The starting design was a helical minibinder of 93 residues, set against the FAD assembly factor SdhE from Pseudomonadota. All structures and binding outcomes here were predicted by computer, and none was measured.

Target sequence: MRREERSMLLWRCRRGARELDALLTPFTEQHYESMPTSQRAALGRLLKRQDPEILDWLFNRTRPDEPELGALIDAILEFKVKKKSQSPETE

Starting binder sequence: SEIDDLIRRLLKLAERGDNEEVVRIIKLMDEDDLRALIKRIFDYKRRLRRYGYNDEYREYYKKFDKLMEVLFEKGSDKFFDVFEDVIKEIFKQ

In silico complex, binder last:
Amino acid sequence: MRREERSMLLWRCRRGARELDALLTPFTEQHYESMPTSQRAALGRLLKRQDPEILDWLFNRTRPDEPELGALIDAILEFKVKKKSQSPETE
Amino acid sequence: SEIDDLIRRLLKLAERGDNEEVVRIIKLMDEDDLRALIKRIFDYKRRLRRYGYNDEYREYYKKFDKLMEVLFEKGSDKFFDVFEDVIKEIFKQ
Repeated sequence: MRREERSMLLWRCRRGARELDALLTPFTEQHYESMPTSQRAALGRLLKRQDPEILDWLFNRTRPDEPELGALIDAILEFKVKKKSQSPETE
Repeated sequence: SEIDDLIRRLLKLAERGDNEEVVRIIKLMDEDDLRALIKRIFDYKRRLRRYGYNDEYREYYKKFDKLMEVLFEKGSDKFFDVFEDVIKEIFKQ
């Protein structure tokens, strides 16, 4: 059932690292319902990786070897950019 | 503490594959007890990160994942509602 899969992904999104949690949780919440099964499986694989590796990908220090993980990182980065432009900040 | 003892018991049961007993225990808990349990589990997960991703971190992380798989697979609407509320609360921080 979708509720179980979604909840398991959200559980894995909570890393205790503020920047990762602030990206992974809302990205998953917003995109889960529109993801095809292969992309949800890829998200599951991404979330099993260690925080330093995921951060290296998000900071463009390295790239995932798997094309689907690379596509997910690109989508998360697009989400990060869109989130900043939609949240006007007092500078 | 009582909730820490409960978590250790649930982890052992899930590791052994005694999923029916895990579900039985969870079904007896009211919403307040479930909230406390789930929040404490997330607190364990957060504290594990402080050990710098060593073998102990990986072992406990895997045990919690297995427990949560059982809870989500067999979870009632009450369990999922509480889990989702806790996620919203933790994310607000």

The binder faced the target with its third, fourth and fifth helices. At the center, the target's Trp11 projected from a helix into a pocket lined by binder residues Ile41, Phe42, Lys45, Phe64, Met68, Phe72 and Phe83. Nearby, the binder's Asp65 and Glu69 formed salt bridges with target Arg12, as its Asp77, Asp81 and Glu84 did with target Arg3. Toward the edges, binder Arg49 and Tyr53 met target Asp51, and binder Phe91 rested on target Thr25 and Pro26. Each variant was built from, and compared with, the best design so far, called the parent.

The first variant changed lysine 45 to tyrosine and isoleucine 90 to tyrosine. Lys45, in the third helix, had lain against target Trp11 and hydrogen-bonded to the target backbone at Trp11 and Arg14, while Ile90, in the fifth, had touched that same arginine. The pair was predicted to be very harmful. Tyr45 still met the tryptophan but made neither bond, Tyr90 found no lasting contact, and the binder shifted on the target. A lysine amine can serve several backbone carbonyls at once, which a rigid tyrosine probably could not imitate, although either change may have contributed.

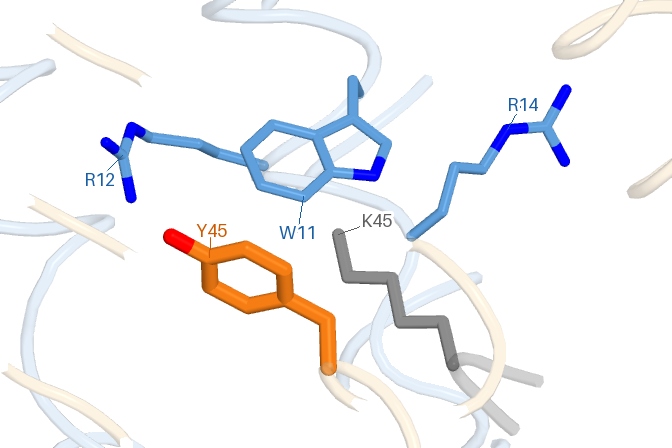
Lysine 45 to tyrosine, with the old side chain in gray, the new one in orange, and target Trp11, Arg12 and Arg14 in blue. These views use one predicted model apiece and draw its polar contacts as dashes; the text goes by what most predictions agree on, which may be fewer bonds.

The second variant changed arginine 49 to lysine, phenylalanine 64 to arginine and phenylalanine 72 to tyrosine. Arg49, in the third helix, had paired with target Asp51 and covered the target loop at Gly16 and Ala17. In the fourth helix, Phe64 had touched target Trp11, and Phe72 had spanned target Glu4, Ser7, Met8 and Trp11. This combination was computed to be strongly unfavorable. The binder could no longer be placed reliably, so there were no new contacts to read. Putting a charge into the greasy tryptophan pocket was one plausible cause.

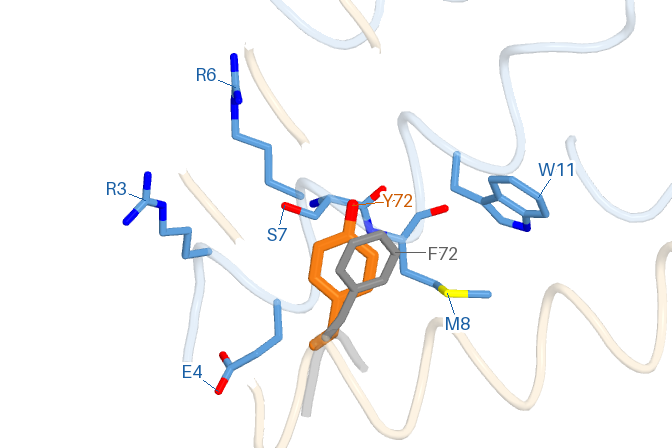
Phenylalanine 72 to tyrosine, overlaid on the parent's pose near target Glu4, Ser7, Met8 and Trp11.

Next came phenylalanine 42 to asparagine, with arginine 58 to serine. Phe42, in the third helix, had pressed against target Trp11 and Arg14, whereas Arg58, in the fourth, had only grazed target Gln50. These changes were expected to hurt. Asn42 hydrogen-bonded to target Arg14 but left the tryptophan, which also lost contact with binder Phe64. A small polar group was probably a poor trade for one wall of the pocket, though its effect was not isolated.

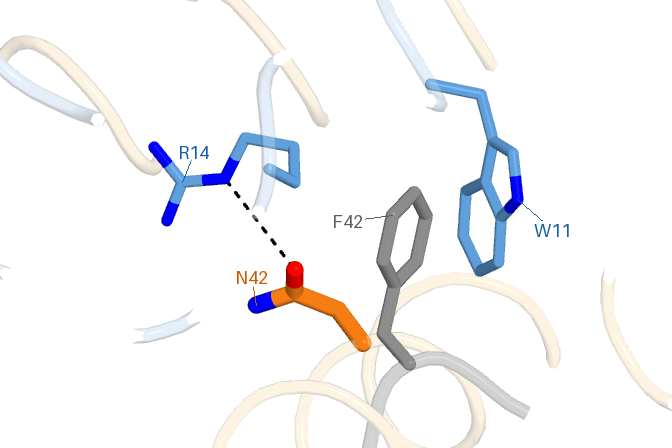
Phenylalanine 42 to asparagine, beside target Trp11 and Arg14.

The fourth variant combined phenylalanine 72 to tyrosine with phenylalanine 80 to methionine. Both rings had lain along one target helix, Phe72 over Glu4, Ser7, Met8 and Trp11, and Phe80, from the binder's fifth helix, over Arg3, Glu4 and Ser7. The result was computed to be highly unfavorable. Tyr72 gained a hydrogen bond to the backbone of target Ser7 but lost Glu4, and Met80 reached only target Arg3. The cost may have come from thinner coverage of the helix, or from drawing a hydroxyl out of water into a snug site.

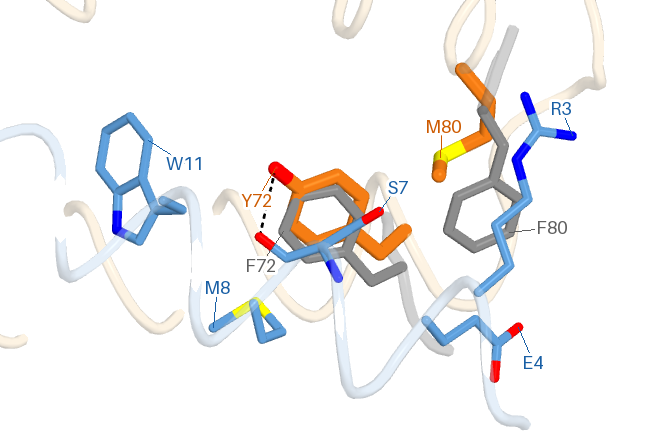
Phenylalanine 72 to tyrosine and phenylalanine 80 to methionine, along target Arg3, Glu4, Ser7, Met8 and Trp11.

The fifth variant changed phenylalanine 80 to glutamine and isoleucine 90 to glutamine, replacing side chains that had touched target Arg3, Glu4 and Ser7 in one case and target Arg14 in the other. The pair was predicted to be harmless but no improvement, and the parent stayed. Gln80 kept to target Arg3 and hydrogen-bonded to Ser7, while Gln90 both touched and bonded to target Arg14. Since these partners are polar, hydrogen bonds may have made up for the lost hydrophobic surface.

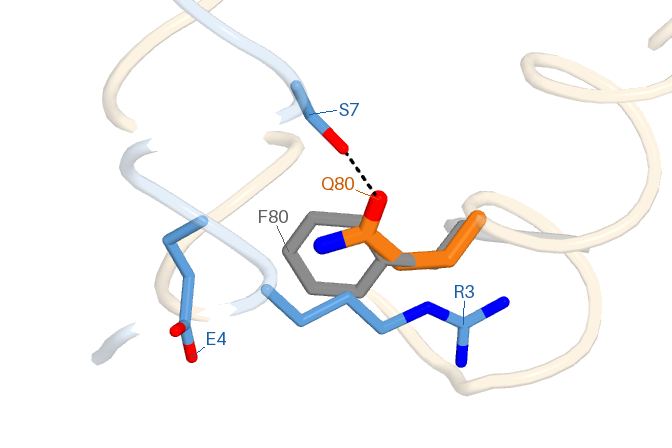
Phenylalanine 80 to glutamine, beside target Arg3, Glu4 and Ser7.

In the sixth variant the binder's changes were alanine 14 to threonine and phenylalanine 91 to leucine. Ala14 sat in the first helix with no regular target contact, and Phe91, in the fifth, had leaned on target Thr25 and Pro26. Together they were expected to help greatly, and both were carried into a new parent. Leu91 kept the old contacts and added target Glu29, and binder Phe83 picked up target Leu10. The smaller, branched leucine may have fitted this helical surface better than a flat ring. Thr14 stayed off the interface, but an indirect contribution could not be excluded.

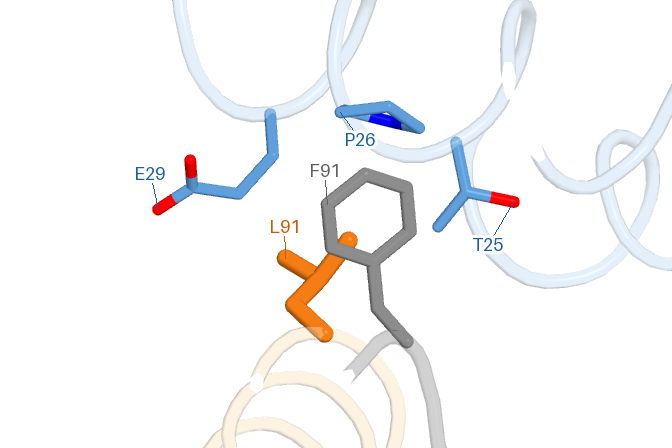
Phenylalanine 91 to leucine, with the old binder overlaid on the new pose beside target Thr25, Pro26 and Glu29.

The seventh variant changed methionine 68 to leucine and glutamate 73 to asparagine, both in the fourth helix. Met68 had nestled against target Met8 and Trp11, and Glu73 had just brushed target Glu4. The changes were predicted to be very harmful. Leu68 kept the same partners and Asn73 settled against the glutamate, so the contacts did not explain the loss. Possibly a branched leucine fitted the pocket less well than a flexible methionine.

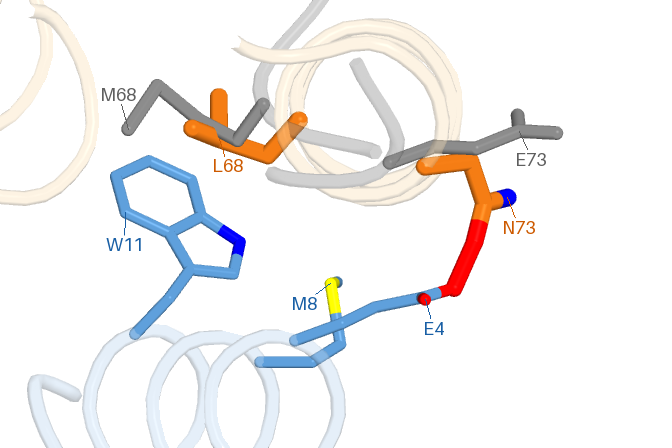
Methionine 68 to leucine and glutamate 73 to asparagine, near target Glu4, Met8 and Trp11.

Phenylalanine 42 to lysine was then paired with leucine 91 to tyrosine. Phe42 had covered target Trp11 and Arg14, and Leu91 had covered target Thr25, Pro26 and Glu29. This variant was expected to hurt badly. No dependable bound arrangement emerged, leaving the explanation to chemistry: lysine would bring a positive charge near the target's arginine, and tyrosine would return a large ring to position 91.

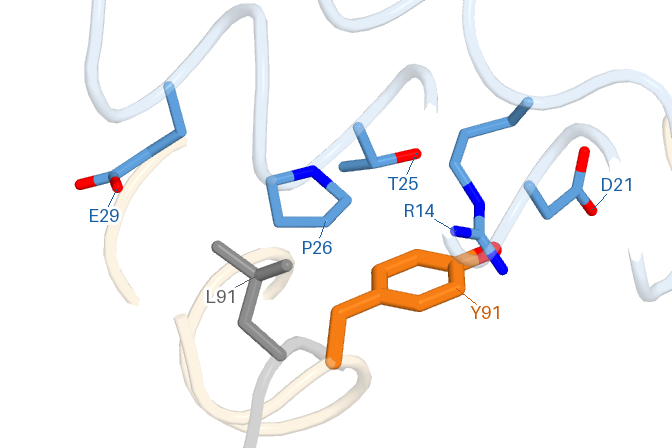
Leucine 91 to tyrosine, overlaid on the parent's pose near target Arg14, Asp21, Thr25, Pro26 and Glu29.

The ninth variant changed arginine 49 to asparagine, glutamate 73 to lysine and aspartate 81 to asparagine. Arg49 had touched target Gly16 and formed a salt bridge with Asp51, Glu73 had skimmed target Glu4, and Asp81 had paired with target Arg3. The set was computed to be neutral and was not kept. Both salt bridges became hydrogen bonds, Asn49 also bonded to the backbone of target Arg15, and Lys73 lay against target Glu4. Neutral polar groups could apparently stand in for these charges. The tolerance at position 73 also made Leu68 the likelier culprit in the seventh variant.

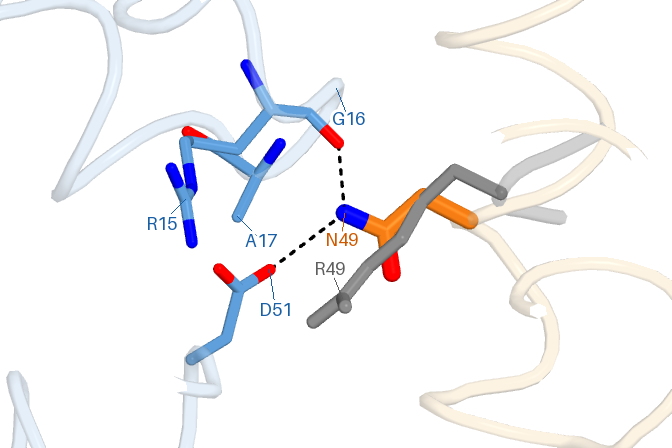
Arginine 49 to asparagine, beside target Arg15, Gly16, Ala17 and Asp51.

The tenth variant changed glutamate 69 to glutamine and leucine 91 to glutamine. Glu69, in the fourth helix, had touched target Met8 and paired with Arg12, while Leu91 had sat on target Thr25, Pro26 and Glu29. Predicted to be harmless, with no gain, the changes left the parent in place. Gln69 kept the methionine contact but lost the salt bridge. Gln91 stayed on target Thr25 and hydrogen-bonded to Arg14 and the backbone of Asp21. Either both changes mattered little, or the new bonds offset the losses.

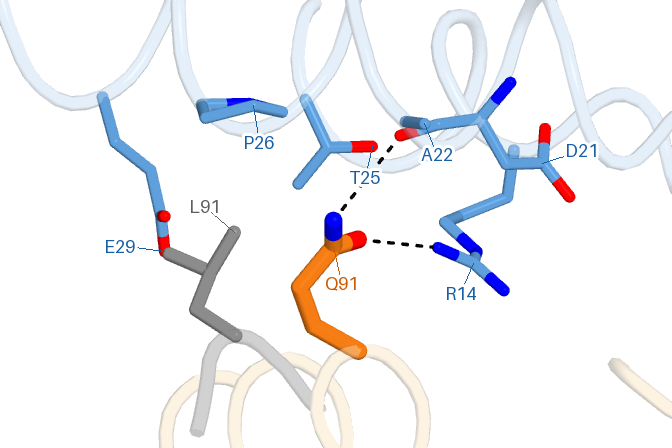
Leucine 91 to glutamine, among target Arg14, Asp21, Thr25, Pro26 and Glu29.

The eleventh variant changed phenylalanine 64 to leucine, valine 82 to alanine and isoleucine 90 to phenylalanine. Phe64 had bordered target Trp11, Val82 in the fifth helix had no consistent target partner, and Ile90 by now scarcely reached target Arg14. The combination was predicted to be helpful and became the parent. Leu64 kept the tryptophan contact, Ala82 remained uninvolved, Phe90 lay against target Arg14, and binder Arg49 regained target Ala17. An aromatic face suits arginine's flat, charged tip, making Phe90 an appealing explanation, but the credit belonged to the changes as a group.

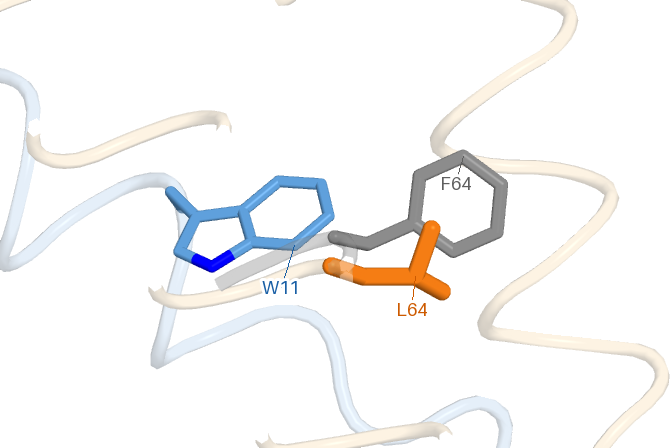
Phenylalanine 64 to leucine, beside target Trp11.

The twelfth variant changed glutamate 2 to arginine, glutamate 31 to lysine and arginine 49 to asparagine. The glutamates, in the first and third helices, had not engaged the target, while Arg49 had met target Gly16, Ala17 and Asp51. The changes were expected to make little difference and were dropped. Arg2 and Lys31 stayed out of the interface. Asn49 turned to target Arg15 and bonded to its backbone, and binder Tyr53 lost its hydrogen bond to target Asp51. This edge seemed to accept more than one polar arrangement.

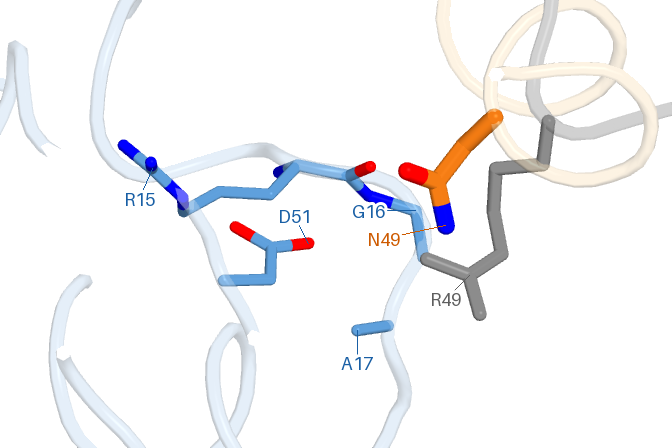
Arginine 49 to asparagine, shown with target Arg15, Gly16, Ala17 and Asp51.

Then came glutamate 69 to tryptophan, phenylalanine 72 to isoleucine and phenylalanine 83 to threonine. Glu69 had engaged target Met8 and Arg12. Phe72 had covered target Ser7, Met8 and Trp11, and Phe83, in the fifth helix, target Ser7, Leu10 and Trp11. The variant was computed to be severely unfavorable. Trp69 touched only the methionine, Ile72 met target Glu4, Ser7 and Met8, and Thr83 hardly reached even the serine. Neither smaller residue touched target Trp11, so an opened pocket was the likely problem, perhaps compounded by the missing salt bridge.

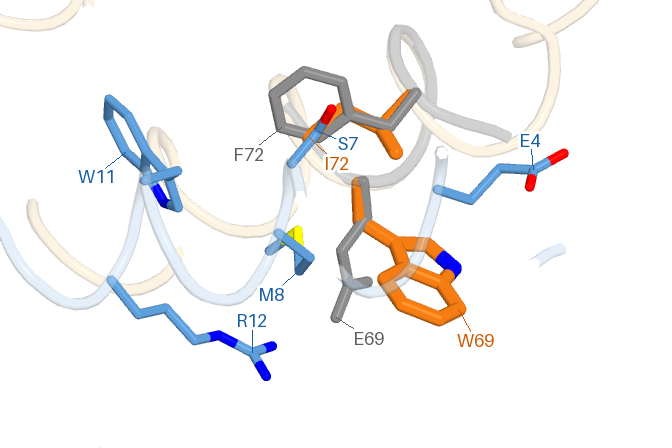
Phenylalanine 72 to isoleucine and glutamate 69 to tryptophan, near target Glu4, Ser7, Met8, Trp11 and Arg12.

The fourteenth variant changed isoleucine 41 to methionine and phenylalanine 42 to methionine. These third-helix neighbors had both touched target Trp11, with Phe42 also on Arg14. The pair was computed to be neither favorable nor unfavorable, so the parent stood. The methionines preserved those contacts, while elsewhere binder Arg46 gained target Gly16 and binder Leu64 slipped off the tryptophan. Long nonpolar chains seemed able to maintain this wall without a ring.

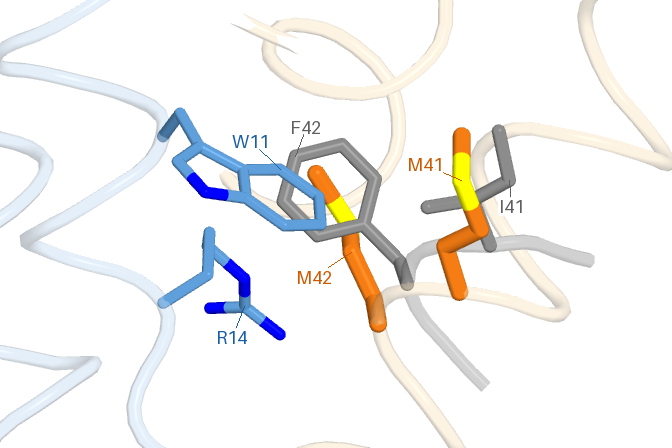
Isoleucine 41 to methionine and phenylalanine 42 to methionine, beside target Trp11 and Arg14.

The fifteenth variant changed arginine 58 to histidine, aspartate 65 to tryptophan and phenylalanine 72 to asparagine, all in the fourth helix. Arg58 had faintly touched target Gln50, Asp65 had hydrogen-bonded to target Trp11 and paired with Arg12, and Phe72 had covered target Ser7, Met8 and Trp11. These changes were predicted to be harmful. His58 made no stable contact, and Trp65 lay on target Met8, Trp11 and Arg12 without the polar bonds. Asn72 bonded to target Ser7 but left the tryptophan. Added bulk at position 65 apparently could not replace what the aspartate and the ring had supplied.

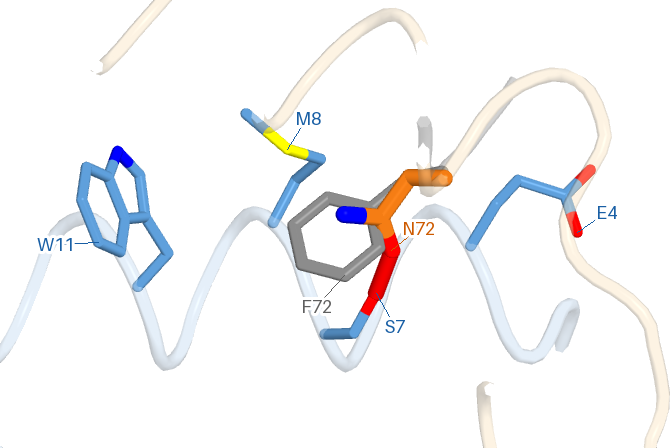
Phenylalanine 72 to asparagine, beside target Glu4, Ser7, Met8 and Trp11.

The sixteenth variant joined phenylalanine 42 to methionine with glutamate 73 to lysine. Phe42 had rested on target Trp11 and Arg14, and Glu73 had been at the fringe of target Glu4. The pair was predicted to be harmless, without benefit, and was not adopted. Met42 retained both partners and Lys73 came against the glutamate, again suggesting that position 42 mainly needed nonpolar bulk.

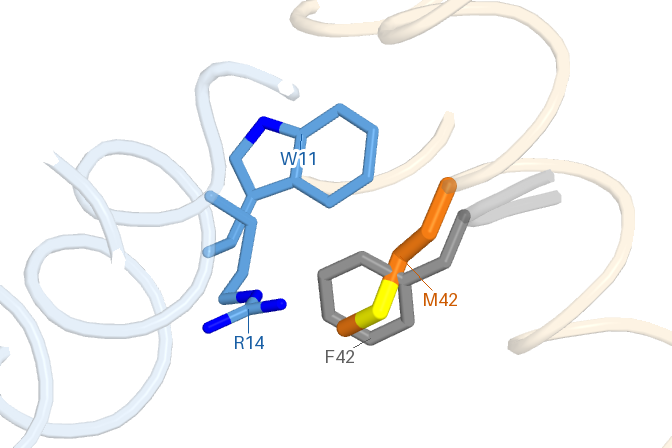
Phenylalanine 42 to methionine, beside target Trp11 and Arg14.

The best design overall was the eleventh variant, which carried alanine 14 to threonine, phenylalanine 64 to leucine, valine 82 to alanine, isoleucine 90 to phenylalanine and phenylalanine 91 to leucine. Its interface was modelled with confidence, and its predicted binding was far better than that of the starting design.

Final binder sequence: SEIDDLIRRLLKLTERGDNEEVVRIIKLMDEDDLRALIKRIFDYKRRLRRYGYNDEYREYYKKLDKLMEVLFEKGSDKFFDAFEDVIKEFLKQ

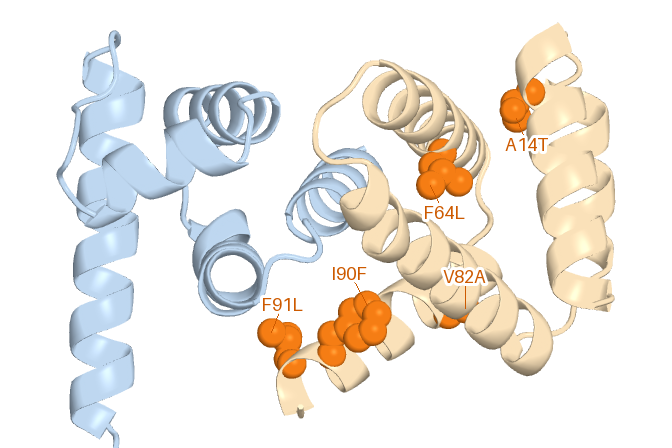
The whole final complex, with the target in pale blue, the binder in pale orange and the side chains that differ from the start as orange spheres.

The predictions favored, above all, a close nonpolar pocket around target Trp11. On the binder, that meant isoleucine or methionine at 41, phenylalanine or methionine at 42, leucine or phenylalanine at 64, methionine at 68, and phenylalanine at 72 and 83. Every variant that replaced Phe72 fared worse, though changes always came in groups, so rules for single positions remain inferences. The predictions also favored keeping the polar anchors beside the pocket, binder Lys45 on the target backbone and binder Asp65 on target Trp11 and Arg12.

The rim was more permissive. The best design placed Phe90 on target Arg14 and Leu91 on target Thr25, Pro26 and Glu29, and kept acidic residues facing target Arg3 and Arg12. Even so, combinations with glutamine at binder positions 69, 80, 90 or 91, asparagine at 49 or 81, or lysine at 73 were tolerated. The predictions argued against polar or charged replacements in the pocket's nonpolar walls, smaller side chains at 72 and 83, and aromatic rings at 45, 65 or 91. Where a side chain gave up its hold on target Trp11, a new hydrogen bond did not rescue the predicted binding.